Side-chain replacements in an antibody Fv modelled against ribosomal protein S6

The starting design was an antibody Fv placed against the strands of 30S ribosomal protein S6 from Phascolarctobacterium. All structures and outcomes came from computation, and no affinity was measured.

Target sequence: MRKEYEMVFIVKPIEKKQFEVAIQKIENIITDNGDDIKVTERWGKKHIAYQINGFNEGLFAFIIFQAEDKTVKNLEKMINHTDEIIQNMIIRKEMESSKQLYRLK

Starting design: VH: EVQLVESGGGLVKPGGSLRLSCAASGYNFGLYFLHWVRQAPGKGLEWIGYILPGLYFVHYNEKFKTRFTISVDKAKNSAYLQMNSLRAEDTAVYYCTRAPGVRSSFDYWGQGTLVTVSS VL: DIQMTQSPSSLSASVGDRVTITCRASEDVENHLAWYQQKPGKVPKLLIYDANKLKTGVPSRFSGTGSGTDYTLTISSLQPEDVATYFCQQYVLLDATFGQGTKLEIK

The predicted pose of the binder on its target:
Amino acid sequence: MRKEYEMVFIVKPIEKKQFEVAIQKIENIITDNGDDIKVTERWGKKHIAYQINGFNEGLFAFIIFQAEDKTVKNLEKMINHTDEIIQNMIIRKEMESSKQLYRLK
Amino acid sequence: EVQLVESGGGLVKPGGSLRLSCAASGYNFGLYFLHWVRQAPGKGLEWIGYILPGLYFVHYNEKFKTRFTISVDKAKNSAYLQMNSLRAEDTAVYYCTRAPGVRSSFDYWGQGTLVTVSS
Amino acid sequence: DIQMTQSPSSLSASVGDRVTITCRASEDVENHLAWYQQKPGKVPKLLIYDANKLKTGVPSRFSGTGSGTDYTLTISSLQPEDVATYFCQQYVLLDATFGQGTKLEIK
Repeated sequence: MRKEYEMVFIVKPIEKKQFEVAIQKIENIITDNGDDIKVTERWGKKHIAYQINGFNEGLFAFIIFQAEDKTVKNLEKMINHTDEIIQNMIIRKEMESSKQLYRLK
Repeated sequence: EVQLVESGGGLVKPGGSLRLSCAASGYNFGLYFLHWVRQAPGKGLEWIGYILPGLYFVHYNEKFKTRFTISVDKAKNSAYLQMNSLRAEDTAVYYCTRAPGVRSSFDYWGQGTLVTVSS
Repeated sequence: DIQMTQSPSSLSASVGDRVTITCRASEDVENHLAWYQQKPGKVPKLLIYDANKLKTGVPSRFSGTGSGTDYTLTISSLQPEDVATYFCQQYVLLDATFGQGTKLEIK
């Protein structure tokens, strides 16, 4: 059964090309499973309260998608092997509360 | 039970600094957005900014971003609002409140802590 | 930056009256709109989220309607305990913004 998810992820602020590649990888995993992307937003460069891997800024993106749970597992696997993605959080939307899934690298 | 408890308010002279704390309990601190909102006496609510503790990302209302800094101590399940160069118009009750997602309303509020900026 | 404008700024009504409060956004907020109640001396409390969804534990006399830029909070039969200031808030963008508030009093 497909559920709605919100995802925020952070890419190293080195090259915009890496940012676009990371967005495309995530979108491809969602669409390759036959799932739907509702929104993709590029939030751009933003400050991080504490340094992550020596970075105090990152390139932020936000995606809303509707997918099966296995798509989320596939996203987690890809993110775990993608050095340019330094943090992410995936939130499953429900009525008054969300069950939150996220991965720190 | 979800609880948010603000502290650190008080009287400060114009130009001074003050650090507010928000102690969170009853939920996974890293997974929810924590927002700061203020309310001047007899006035409306004004959003200051947020932090997502699990990702350490922070965002500010442009009005405040040069004078106010939001931070966290994940080990203490606490967020902080550092306020510098305070002015009389910064006199307000300061609340911390949480949101479960990016496009989400504020589901739990602290009791607030009063900051008075006066000579 | 999305501006939120509430009408009226204040009103007085009698117990049992139907009360409506409106909130207009400067841009489409896509039903990402909440209503809060703040009783005198108390903290804000969420009543309605996503324009029309009632928070658990909120009396059914409260309802929300609207879409796009125009939203309405309705109290179908005003009760004495509903004396409060009511705020709308949008959350479609990174920046949350609140309406200026509507004070509701009992005649």

Binder residues carry H: or L: for the heavy or light chain, and target residues have no prefix. Numbering is sequential along each chain and follows no antibody scheme.

In CDR-H2, H:L52 and H:L55 covered the patch around M89, H:F57 lay against W43 and F60, and H:Y56 formed a backbone hydrogen bond with A49. In CDR-H3, H:V102 rested on W43 and F62 with its backbone bonded to E6, while H:R103 formed a salt bridge with E41. The light chain reached W43, M95 and E96. Each trial modified the best design so far, called the parent sequence, and was compared with it.

Trial 1. H:F57L in CDR-H2 was predicted to be harmless but brought no gain, and was not kept. Leucine retained the contacts with W43 and F60 and added K46, suggesting that this site did not require an aromatic ring.

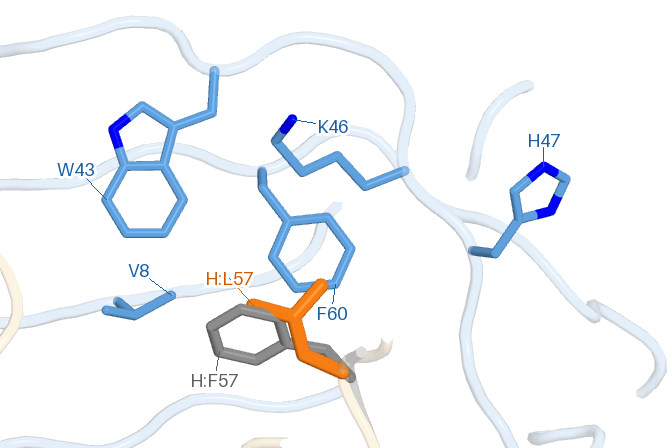
H:F57L near W43, K46 and F60, with the old side chain gray, the new one orange and target residues blue. Throughout, dashed lines are the polar contacts of just the one model drawn; only those that persist from model to model count as bonds in the text.

Trial 2. H:V58Y with L:L94Y left predicted binding about the same, and the parent sequence stood. H:Y58 stayed at the fringe near H47, as valine had, and L:Y94 took over leucine's contact with W43. The larger rings apparently found little more to cover.

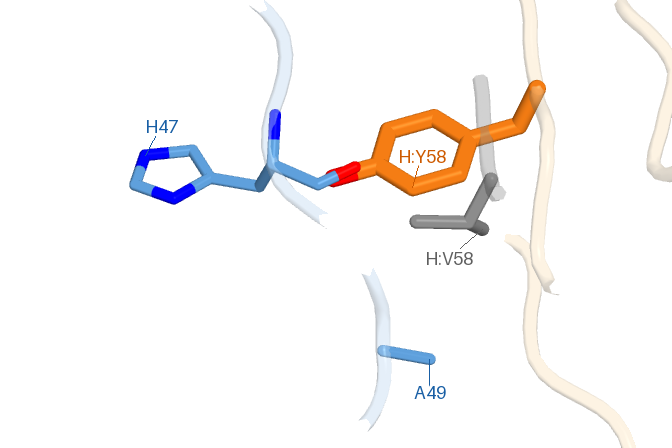
H:V58Y with target residues H47 and A49.

Trial 3. H:G54N with H:L55I, both in CDR-H2, was neither favored nor disfavored by the calculation and was set aside. Asparagine found no lasting partner. Isoleucine kept Q87 and M89 but exchanged V8 and N88 for target R103.

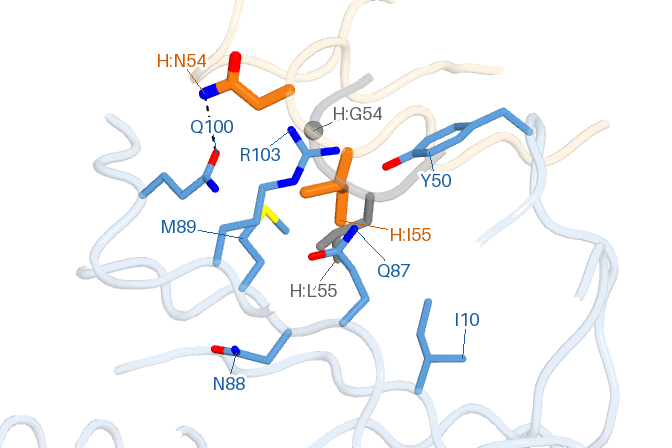
H:G54N and H:L55I with Q87, N88 and M89.

Trial 4. H:L52I with L:Y49R was predicted to be helpful, and both entered the parent sequence. Isoleucine preserved the contact with M89. At the framework site, where tyrosine had lain against M95 and E96, arginine kept M95 and hydrogen-bonded to the backbone of E94 and M95. Arginine suits exposed carbonyls, although its contribution was not isolated.

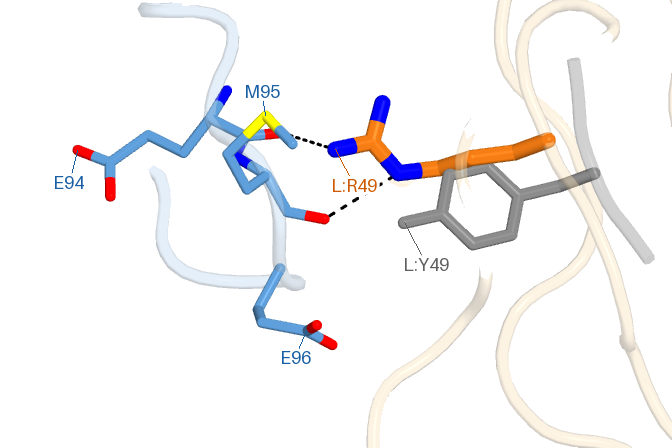
L:Y49R beside E94, M95 and E96.

Trial 5. With H:V102Y and the reversion L:R49Y, predicted binding was far weaker. The Fv could no longer be placed reliably. Because the starting design had accommodated L:Y49, the likelier cause was tyrosine crowding the site that valine filled against W43 and F62.

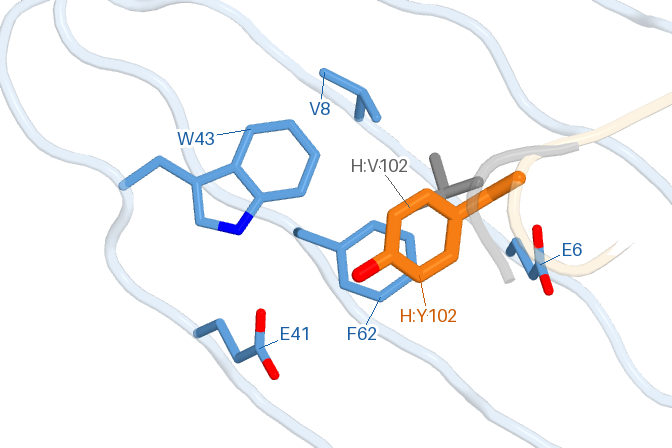
H:V102Y with E6, W43 and F62.

Trial 6. H:Y56E with H:S104A was strongly disfavored by the calculation. Glutamate only grazed Y50, losing tyrosine's packing and its backbone bond to A49. In CDR-H3, alanine lacked the hydroxyl that had bonded to K93. Either replacement could have been responsible.

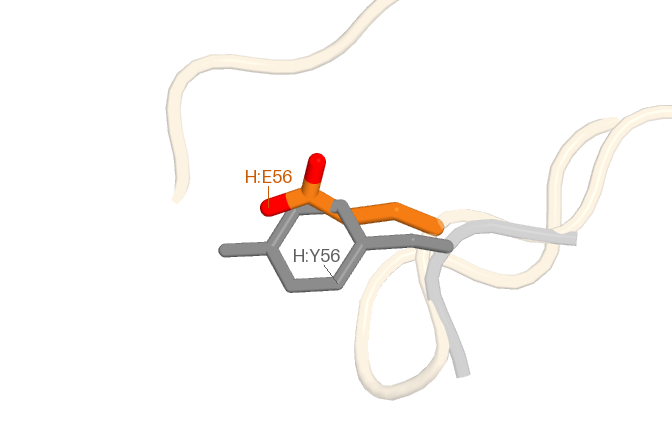
H:Y56E, with the old binder superimposed on the new pose.

Trial 7. H:G101L in CDR-H3 made predicted affinity much lower. Glycine had lightly touched E6 and I91. Leucine packed against E6, but hydrogen bonds from H:R103 to K93, H:Y32 to S97 and L:R49 to M95 disappeared. The loop probably needed glycine's small size or backbone freedom.

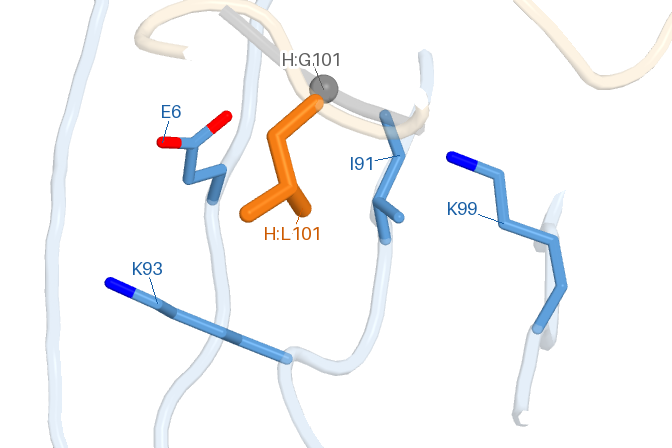
H:G101L among E6, I91 and K93.

Trial 8. H:F57L with H:P100R was predicted to destabilize the complex severely. Leucine kept the contacts with K46 and F60. In CDR-H3, where proline had skimmed I91, arginine bonded to the backbone of R92 and M95. The bonds from H:R103 to K93 and H:Y32 to S97 were again lost, which may have outweighed the new ones.

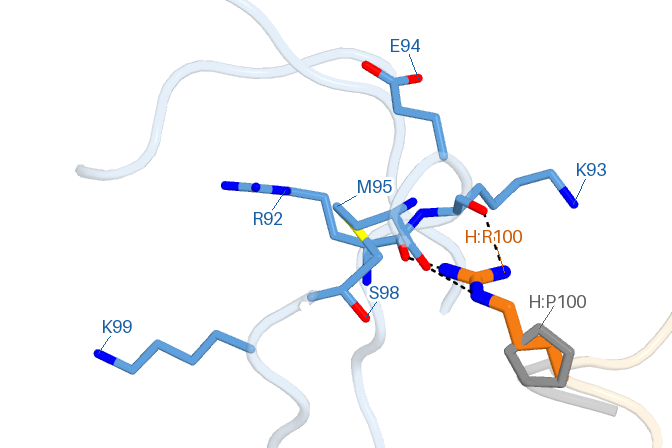
H:P100R with R92, K93, E94 and M95.

Trial 9. H:R98Y, at the base of CDR-H3, was predicted to be neutral and was not retained. Arginine had scarcely reached S97, whereas tyrosine bonded to its backbone and to Q100. H:Y32 lost its own bond to S97, so the changes may have cancelled out.

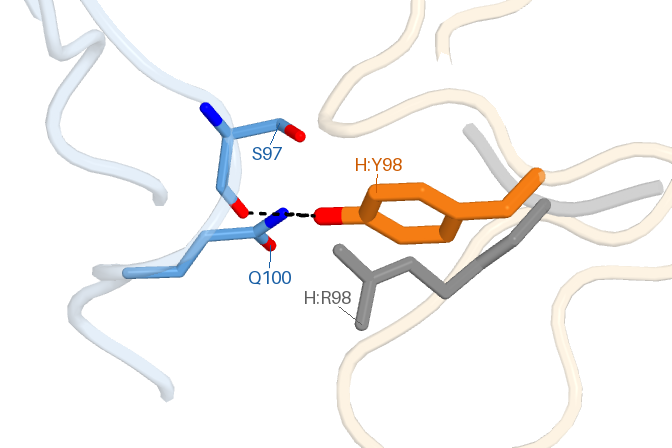
H:R98Y beside S97 and Q100.

Trial 10. H:F33V with H:P100D made little difference to predicted affinity, and neither was kept. In CDR-H1, valine gave up phenylalanine's contacts with M89 and I91. Aspartate bonded to the backbone of E94 but sat near its negative charge. The contacts did not explain why this cost so little.

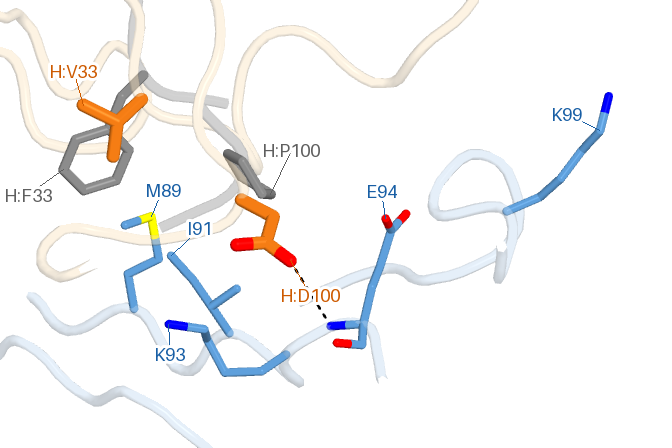
H:F33V and H:P100D with M89, I91 and E94.

Trial 11. H:P100R with H:V102D was predicted to be very harmful. No dependable binding arrangement emerged. A carboxylate would plausibly fare badly on valine's aromatic patch, close to the acidic E6 and E41, but the two replacements were not separated.

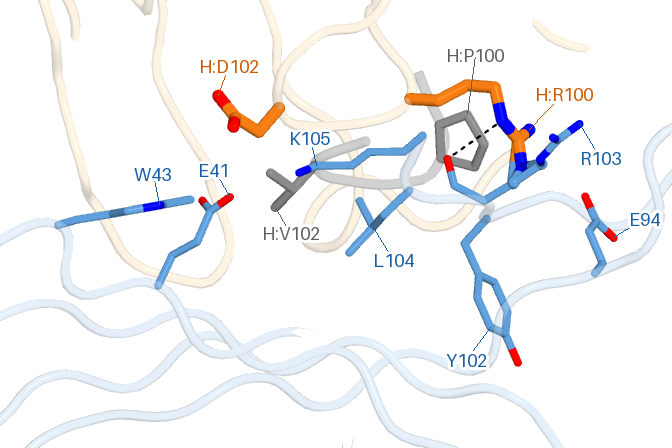
H:P100R and H:V102D with E41, W43 and E94.

Trial 12. H:G54L with H:P100R gave stronger predicted binding, and both were carried forward. Leucine reached M89 and L104 from a site where glycine had no stable contact. Arginine lay along I91 and bonded to the backbone of R92. Unlike in trial 8, the H:R103 bond to K93 survived. The contrast with trials 8 and 11 suggested that the accompanying replacement mattered greatly.

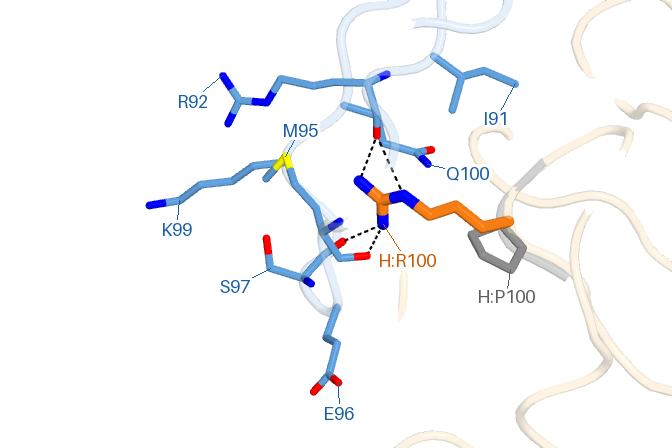
H:P100R with I91, R92 and M95.

Trial 13. H:L54I lowered predicted affinity, so leucine stayed. Isoleucine also touched M89 and L104, and added a backbone bond to Q87, so the contacts did not account for the decline. Branching next to the backbone may have suited this loop less well.

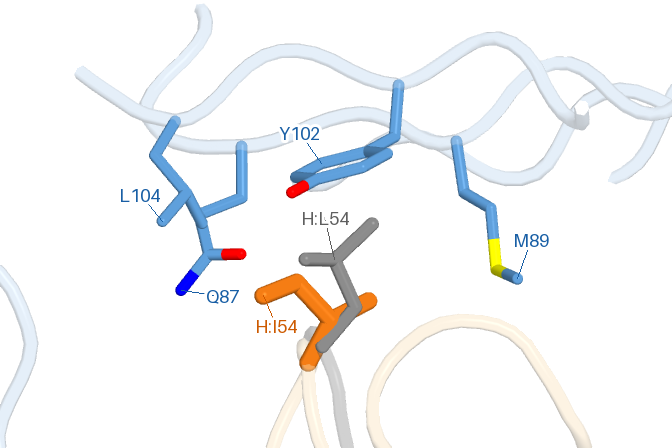
H:L54I near Q87, M89 and L104.

Trial 14. H:F33D with H:V58D was heavily disfavored by the calculation. The Fv had no reliable placement. Phenylalanine had covered M89 and I91, and valine had bordered A49. Since trial 10 had tolerated loss of that ring, adding charge beside nonpolar surfaces was the more plausible cause.

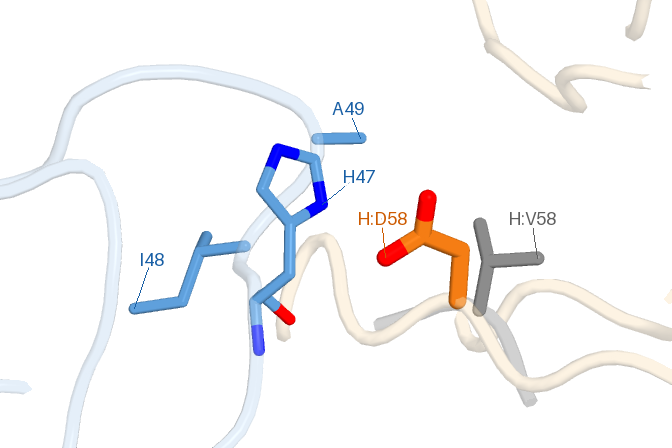
H:V58D with H47, I48 and A49.

Trial 15. L:H32Y in CDR-L1 was predicted to stabilize the complex and joined the parent sequence. Histidine had made no consistent contact, while tyrosine just reached E4 and I64, and H:F57 regained W43. With so little direct contact, the benefit may have been partly indirect.

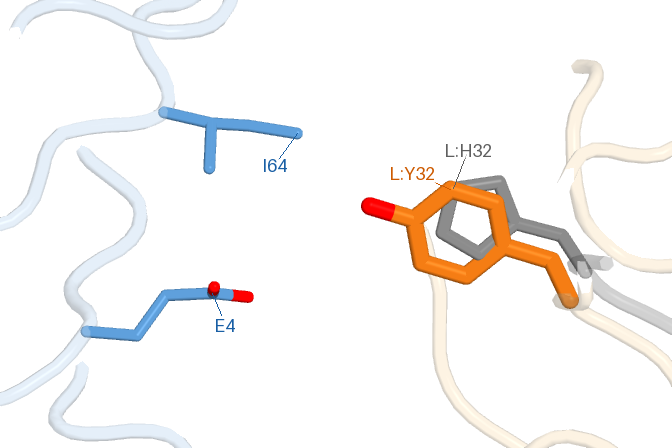
L:H32Y with E4 and I64.

Trial 16. H:Y56G with H:V58I raised predicted affinity, and both were kept. Glycine gave up the ring's packing but preserved the backbone bond to A49 and added one to Y50. Isoleucine settled against A49, which valine had only brushed. H:P53 and H:K74 also engaged Y50, and H:S104 bonded to K93. Together, the replacements may have let CDR-H2 fit the target loop more closely.

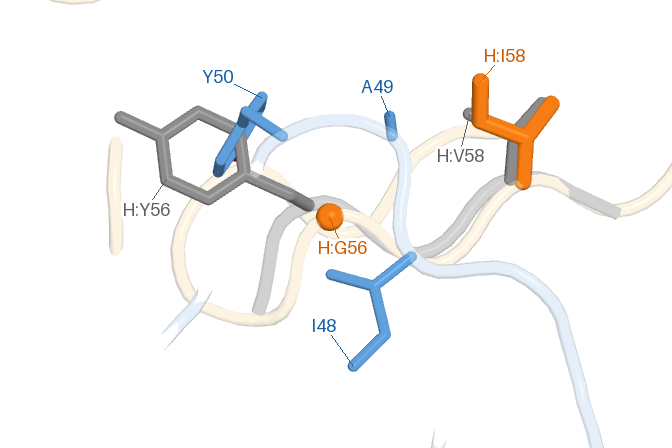
H:Y56G and H:V58I beside I48, A49 and Y50.

The design from trial 16 was the best overall, with far stronger predicted binding than the start and a confidently modelled interface. It carried H:L52I, H:G54L, H:Y56G, H:V58I, H:P100R, L:H32Y and L:Y49R.

Final design: VH: EVQLVESGGGLVKPGGSLRLSCAASGYNFGLYFLHWVRQAPGKGLEWIGYIIPLLGFIHYNEKFKTRFTISVDKAKNSAYLQMNSLRAEDTAVYYCTRARGVRSSFDYWGQGTLVTVSS VL: DIQMTQSPSSLSASVGDRVTITCRASEDVENYLAWYQQKPGKVPKLLIRDANKLKTGVPSRFSGTGSGTDYTLTISSLQPEDVATYFCQQYVLLDATFGQGTKLEIK

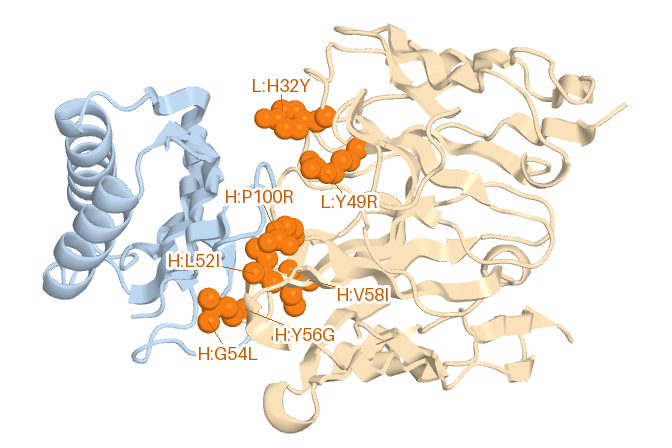
The final complex, with the target pale blue, the binder pale orange and side chains that differ from the start as orange spheres.

Overall, the predictions favored nonpolar cover for the target's strands, supplied mainly by the heavy chain. H:L31, H:F33, H:I52, H:L54 and H:L55 gathered around M89, with leucine preferred to isoleucine at H:54. H:F57, H:V102 and L:L94 covered the aromatic patch around W43. At A49 and Y50, the preferred combination was backbone hydrogen bonding from glycine at H:56 with isoleucine at H:58.

In CDR-H3, the favored designs kept glycine at H:101, a compact nonpolar side chain at H:102, and H:R103 paired with E41. At the rim, tyrosine was preferred to histidine at L:32, while arginine at H:100 appeared in an improved design only alongside H:G54L. The calculations argued against bulk at H:101 and, on evidence from paired replacements only, against tyrosine at H:102 and acidic side chains at H:33, H:56, H:58 or H:102.